The target is a YybH family protein from Azovibrio restrictus, possibly a single domain of it: MNPPAPPLFATPEDAESAFYDAIAKGDLEALMAVWSEDEEVICTHPTGQQLQGLAAIRESWRQVLATTRLQINGNRIAQWQGMLLSVHQIVEHLQVGEEITGPLQATNVFTRGPHGWRLVCRHSSAAAEPTVSEGEHRVLH

The starting design is a 72-residue minibinder: QSEEELDEELREIVEEFIERYKNSGIDEDELREAAEEVLEKIKEEDDEDPKQRLYSELFLLLIALLARRRRR

The target's site includes a loop at P46 and T47, nearby Q49, a helix carrying S60, Q63 and V64, and strands running from L94 to L104 and H123 to S125. The binder meets it mainly with helix 3, assisted by helix 1. Every structure and change in binding here comes from a prediction, and none is measured. Each design makes swaps in the incumbent, the best binder so far.

What happens with S24→A, at a binder loop position that has no steady contact with the target?

The swap is predicted to be harmless, and the starting design remains the incumbent. Alanine only grazes the target's A127, so losing the serine hydroxyl seems to change little.

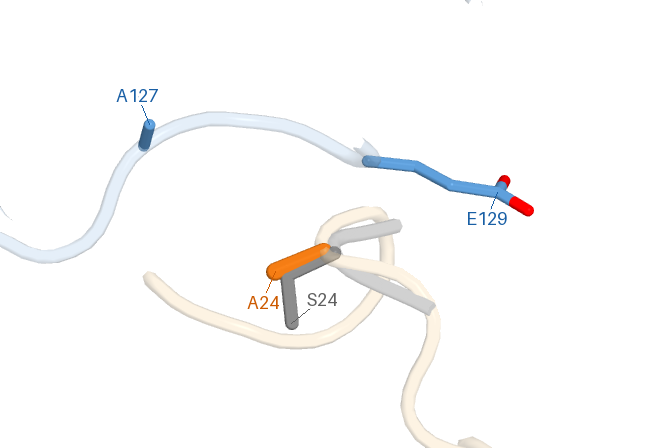
S24→A is shown near the target's A127 and E129, with the old side chain gray, the new one orange and target residues blue. Each close-up shows one of several predicted models, with close polar atoms joined by dashes; some don't hold up in repeat predictions, and the text doesn't count them.

How does F59→L fare, replacing a helix 3 ring that rests against the target's H45, P46, T47 and V64?

Computed binding goes down, and the binder can no longer be placed with confidence. Leucine is still hydrophobic, but it probably cannot cover this patch as a broad, flat ring does.

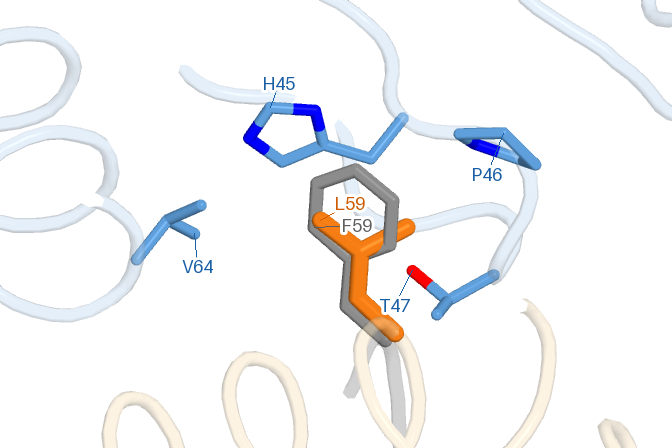
F59→L is shown with the target's H45, P46, T47 and V64.

What about S24→A, L62→V and A67→K together? In helix 3, L62 leans on the target's P46, and A67 makes a backbone hydrogen bond to its T101.

The combination is expected to help and becomes the incumbent. K67 keeps that bond and lies against the target's E99 and T101, while V62 brushes P46 and T47, and A24 brushes E129. The binder's F59 also reaches the target's L70, and its I63 reaches V96. A lysine beside a glutamate is a plausible gain, though this design cannot divide the credit.

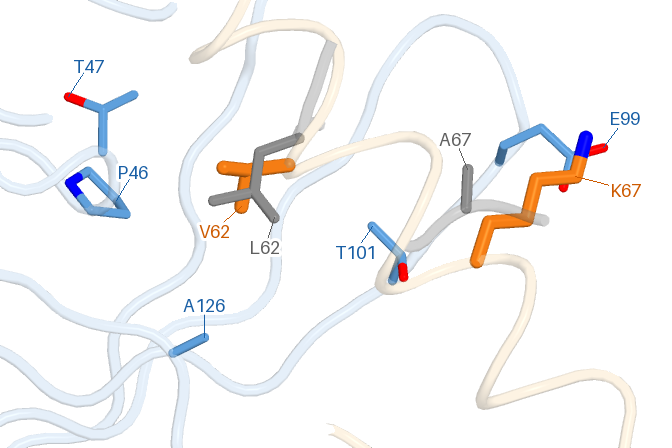
A67→K and L62→V are shown with the target's P46, T47, E99, T101 and A126.

What do S56→D, F59→Y and L66→P do to helix 3? S56 hydrogen-bonds to the target's Q63, F59 covers the patch around P46, and L66 touches T101, G102 and L104.

They are computed to be unfavorable, leaving the pose uncertain. Proline tends to break helices, tyrosine adds a hydroxyl to a largely nonpolar contact, and aspartate adds a charge. Any of these could be responsible.

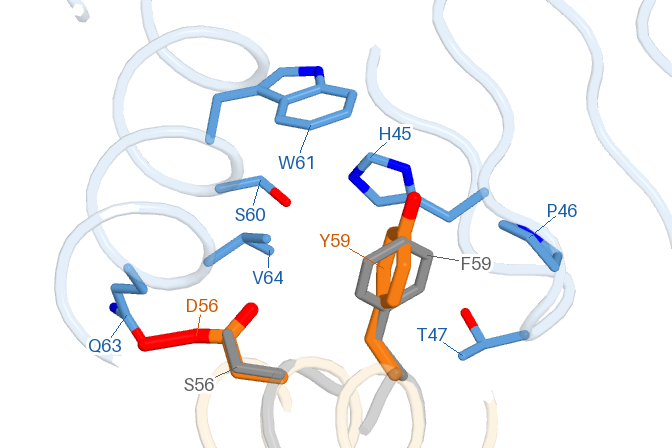
F59→Y and S56→D are shown with target residues including P46, W61, Q63 and V64.

How does helix 3 take R53→Y, F59→R and V62→W? R53 skims the target's Q63, V62 skims P46 and T47, and F59 spans the patch from H45 to L70.

Computed binding falls steeply, with no reliable placement. Arginine puts a charge where a nonpolar ring sat, and tryptophan may crowd the target's loop, but the effects cannot be separated.

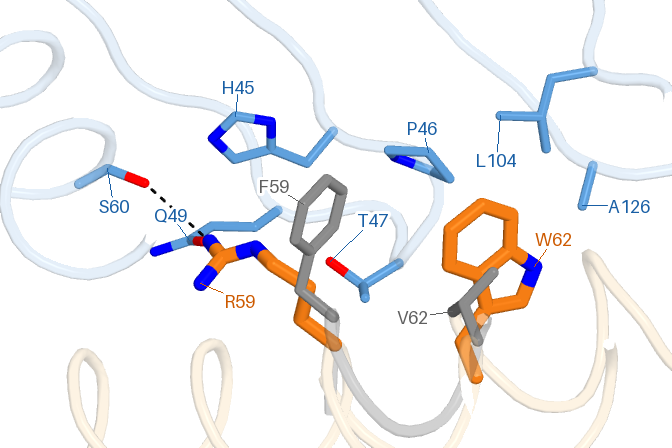
F59→R and V62→W are shown with target residues including H45, P46, T47 and L104.

Does E16→R matter, reversing a charge in helix 1 that makes no lasting target contact?

It is predicted to be neutral, and the incumbent stays. Arginine finds no partner either. The binder's L66 loses its contacts with the target's T101, and K67 stops leaning on E99, at no apparent cost.

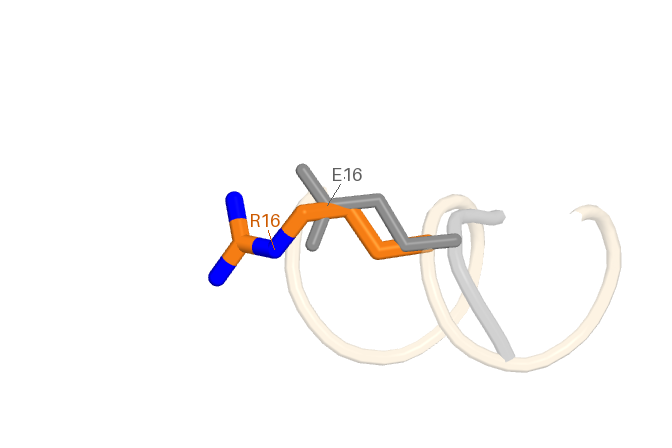
E16→R is shown, with no target residue close enough to draw.

What comes of R20→Y, Q52→A and Y55→N? R20, in helix 1, touches the target's T47. In helix 3, Q52 hydrogen-bonds to the target's Q49 and touches S60, while Y55 lies against Q49.

This design is expected to hurt badly, and its pose is uncertain. Both of those partners of Q49 shrink at once, which may undo that side of the interface, though the swap at 20 could contribute.

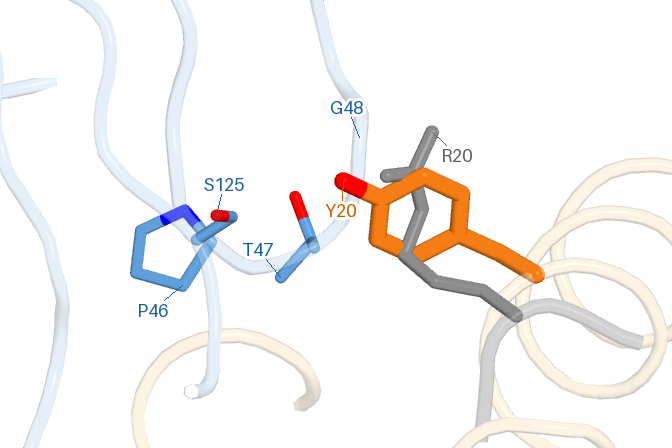
R20→Y is shown with the target's P46, T47, G48 and S125.

And Y55→E, F59→Y and K67→N? These replace the helix 3 residues that meet the target at Q49, around P46, and at E99 and T101, respectively.

They are predicted to be very harmful, and no dependable pose emerges. The design gives up a ring, makes another more polar and removes a positive charge near the target's E99. No single swap can be blamed.

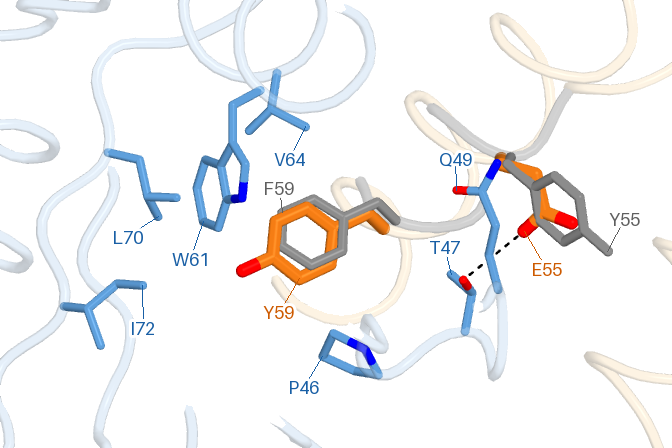
F59→Y and Y55→E are shown with target residues including P46, T47, Q49 and V64.

What is the effect of L60→K, where a helix 3 leucine sits against the target's T67 and T68?

Computed binding goes up sharply, making this the new incumbent. Lysine touches those threonines only lightly, so the contacts do not explain the gain. Perhaps a flexible, water-loving side chain suits this polar spot better than leucine.

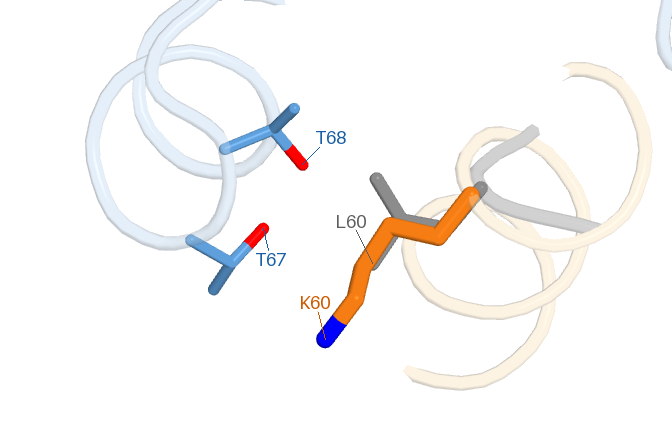
L60→K is shown with the target's T67 and T68.

How does Q52→A fare alone, given that this glutamine hydrogen-bonds to the target's Q49 and rests on S60 and Q63?

It is computed to be strongly unfavorable. Alanine keeps only a faint contact with Q63. The binder's S56 also loses its hydrogen bond to Q63, and F59 loses the target's L70. Glutamine's reach and amide group probably help seat the whole helix.

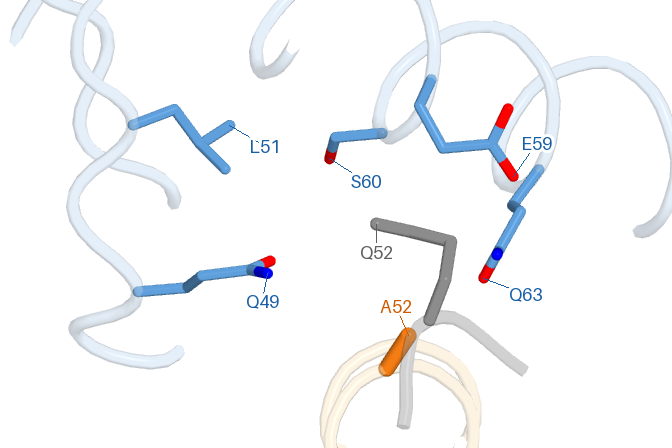
Q52→A is shown with the target's Q49, L51, E59, S60 and Q63.

What follows from G25→Y, Y55→A and K60→F? Loop residue G25 grazes the target's E129, Y55 lies on Q49, and K60 grazes T67 and T68.

Computed binding drops a long way, and the binder's placement is unclear. The design removes a flexible glycine, strips the ring from 55 and makes 60 hydrophobic again. The last fits the earlier preference for lysine over leucine, but is not tested alone.

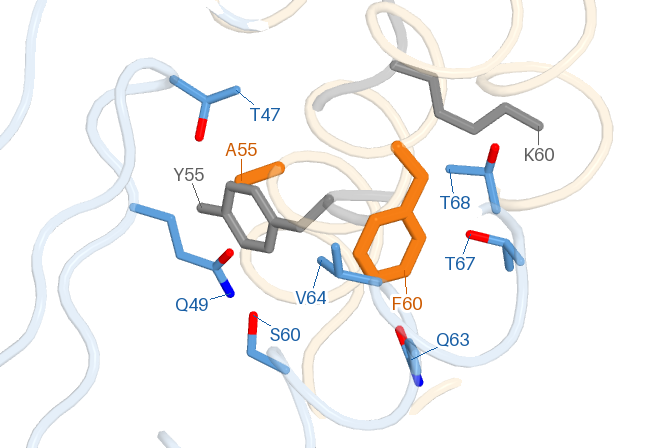
K60→F and Y55→A are shown with target residues including Q49, T67 and T68.

What does L66→Y do near the end of helix 3, where leucine touches the target's T101 and G102 and its backbone hydrogen-bonds to T101?

The swap is expected to hurt a great deal. Tyrosine touches T101, G102 and L104, but the backbone bond is gone, as is the one from the binder's K67. F59 also loses the target's T47 and L70. The larger ring may shift the helix.

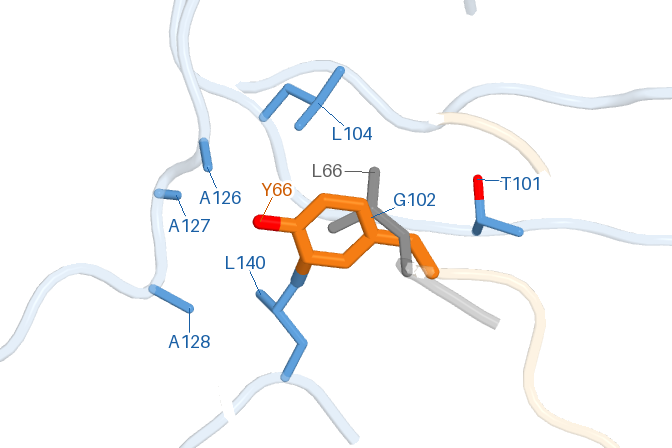
L66→Y is shown with target residues including T101, G102, L104 and A126.

What about L66→F, replacing that same leucine beside the target's T101 and G102 with a ring that has no hydroxyl?

This too is predicted to be very harmful. Phenylalanine meets the target's T101, L104 and A126, but position 66 again loses its backbone bond, and F59 again loses L70. Since both rings fare alike, bulk or shape is a likelier problem than polarity.

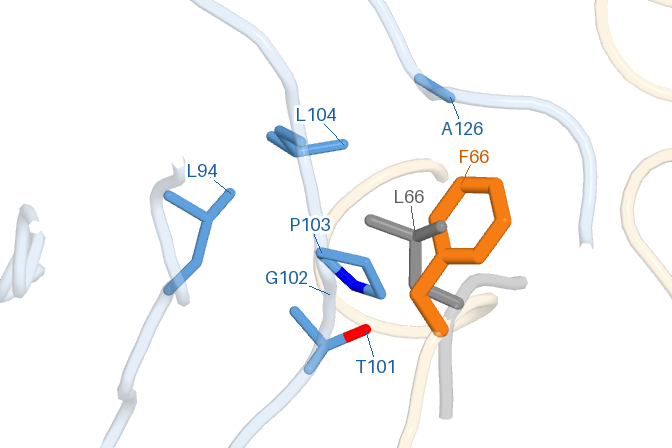
L66→F is shown with target residues including L94, T101, L104 and A126.

What happens with K67→A? The lysine now forms a salt bridge with the target's E99, lies against E99 and T101, and makes a backbone hydrogen bond to T101.

Restoring alanine is computed to be highly unfavorable. It still touches E99, but the salt bridge and hydrogen bond disappear. This isolates one of the swaps adopted together earlier, and suggests that lysine's length and charge matter here.

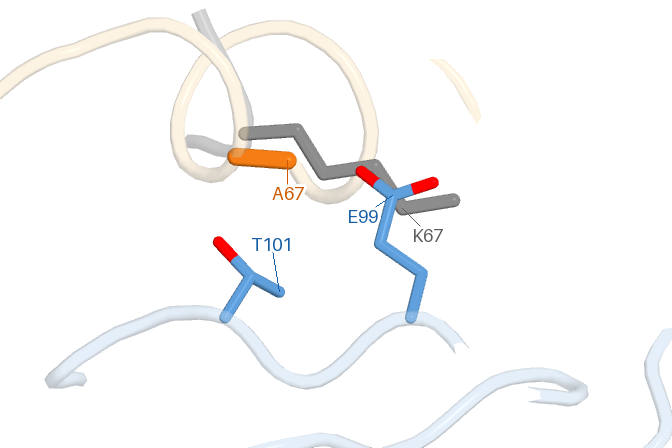
K67→A is shown with the target's E99 and T101.

Does R71→Y make a difference in the binder's tail, where arginine now has no steady partner?

Computed binding holds about level, so the swap is not kept. Tyrosine settles against the target's G102 and P103, but a contact made by a presumably mobile tail may be worth little.

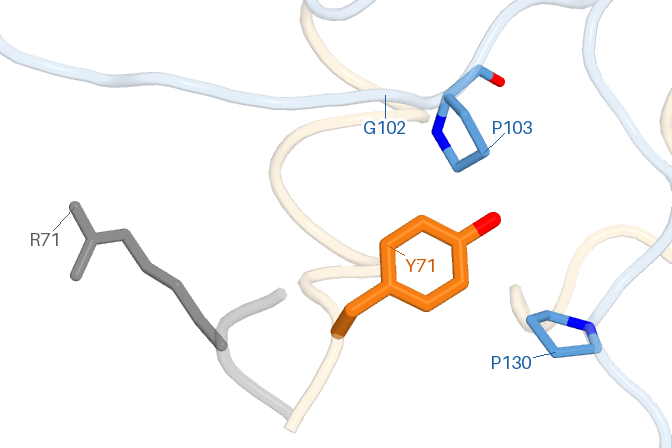
R71→Y is shown with the target's G102, P103 and P130, with the old binder laid onto the new pose.

How does Y21→Q fare in helix 1, where tyrosine hydrogen-bonds to the backbone of the target's P46 and rests on A126?

It is predicted to be helpful and becomes the incumbent. Glutamine keeps the P46 bond while giving up A126. The binder's R20 gains hydrogen bonds to the target's H123 and the backbones of P46 and S124, possibly because the slimmer neighbor leaves it room. That seems to outweigh losses in helix 3, where S56 loses its bond to the target's Q63, I63 leaves V96, and L66 stops leaning on T101.

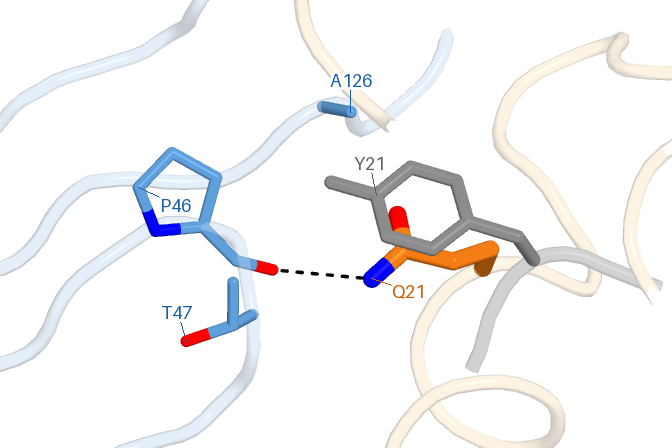
Y21→Q is shown with the target's P46, T47 and A126.

What about D49→Y, in a binder loop just before helix 3, where aspartate has no regular target contact?

Computed binding goes down steeply, although tyrosine makes no steady contact either. Farther along, the binder's L66 and K67 regain contacts with the target's T101 and E99, while I63 loses its bond to T101 and L66 leaves G102. These shifts do not explain the drop. Aspartate often stabilizes the start of a helix, and may do so here.

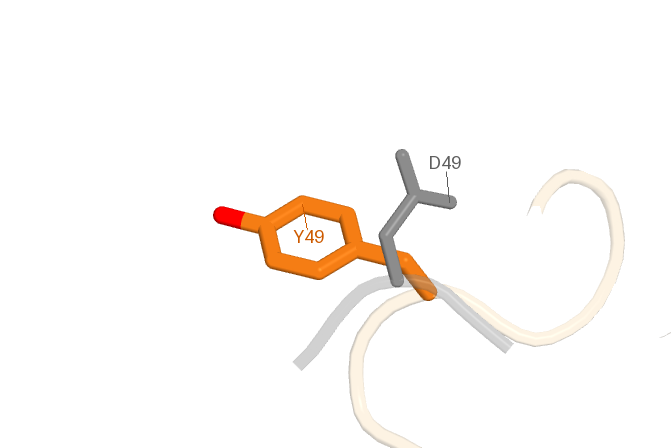
D49→Y is shown, with no target residue near enough to draw.

How does E16→R fare in the present incumbent, where this glutamate still lacks a target partner?

Once more it is predicted to be harmless, and the incumbent stands. Arginine makes no steady contact, so the sign of this charge seems unimportant.

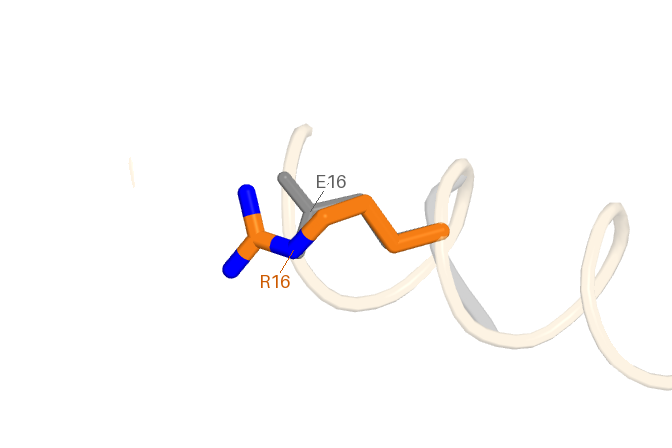
E16→R is shown, with no target residue within drawing range.

The best design overall carries Y21→Q, S24→A, L60→K, L62→V and A67→K. Its computed binding is far above the start's, and its predicted interface is confident: QSEEELDEELREIVEEFIERQKNAGIDEDELREAAEEVLEKIKEEDDEDPKQRLYSELFKLVIALLKRRRRR

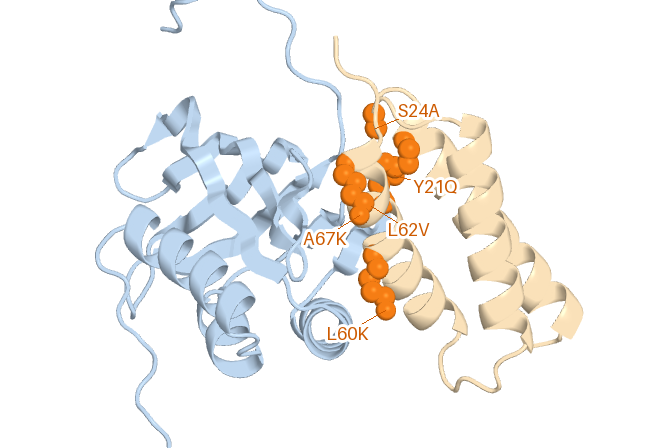
The final complex is shown with the target pale blue, the binder pale orange and the side chains that differ from the start as orange spheres.

What does this target want from a binder?

The predictions favor a helix with phenylalanine at 59 against the target's H45, P46 and V64, and glutamine at 52 bonding to its Q49. They favor leucine over an aromatic ring at 66, lysine at 67 to pair with the target's E99, and lysine over leucine at 60. In helix 1, glutamine at 21 is preferred to tyrosine, accompanied by hydrogen bonds from R20 to the target's P46, H123 and S124. The binder's I63 against the target's L94, and Y55 against Q49, also contribute contacts, though neither is tested alone.

The predictions argue against shortening 52 or 67 to alanine, replacing the ring at 59 with leucine, or putting tyrosine in place of the binder's D49, even though it makes no steady contact. The swaps tried singly at 16, 24 and 71 offer little computed gain.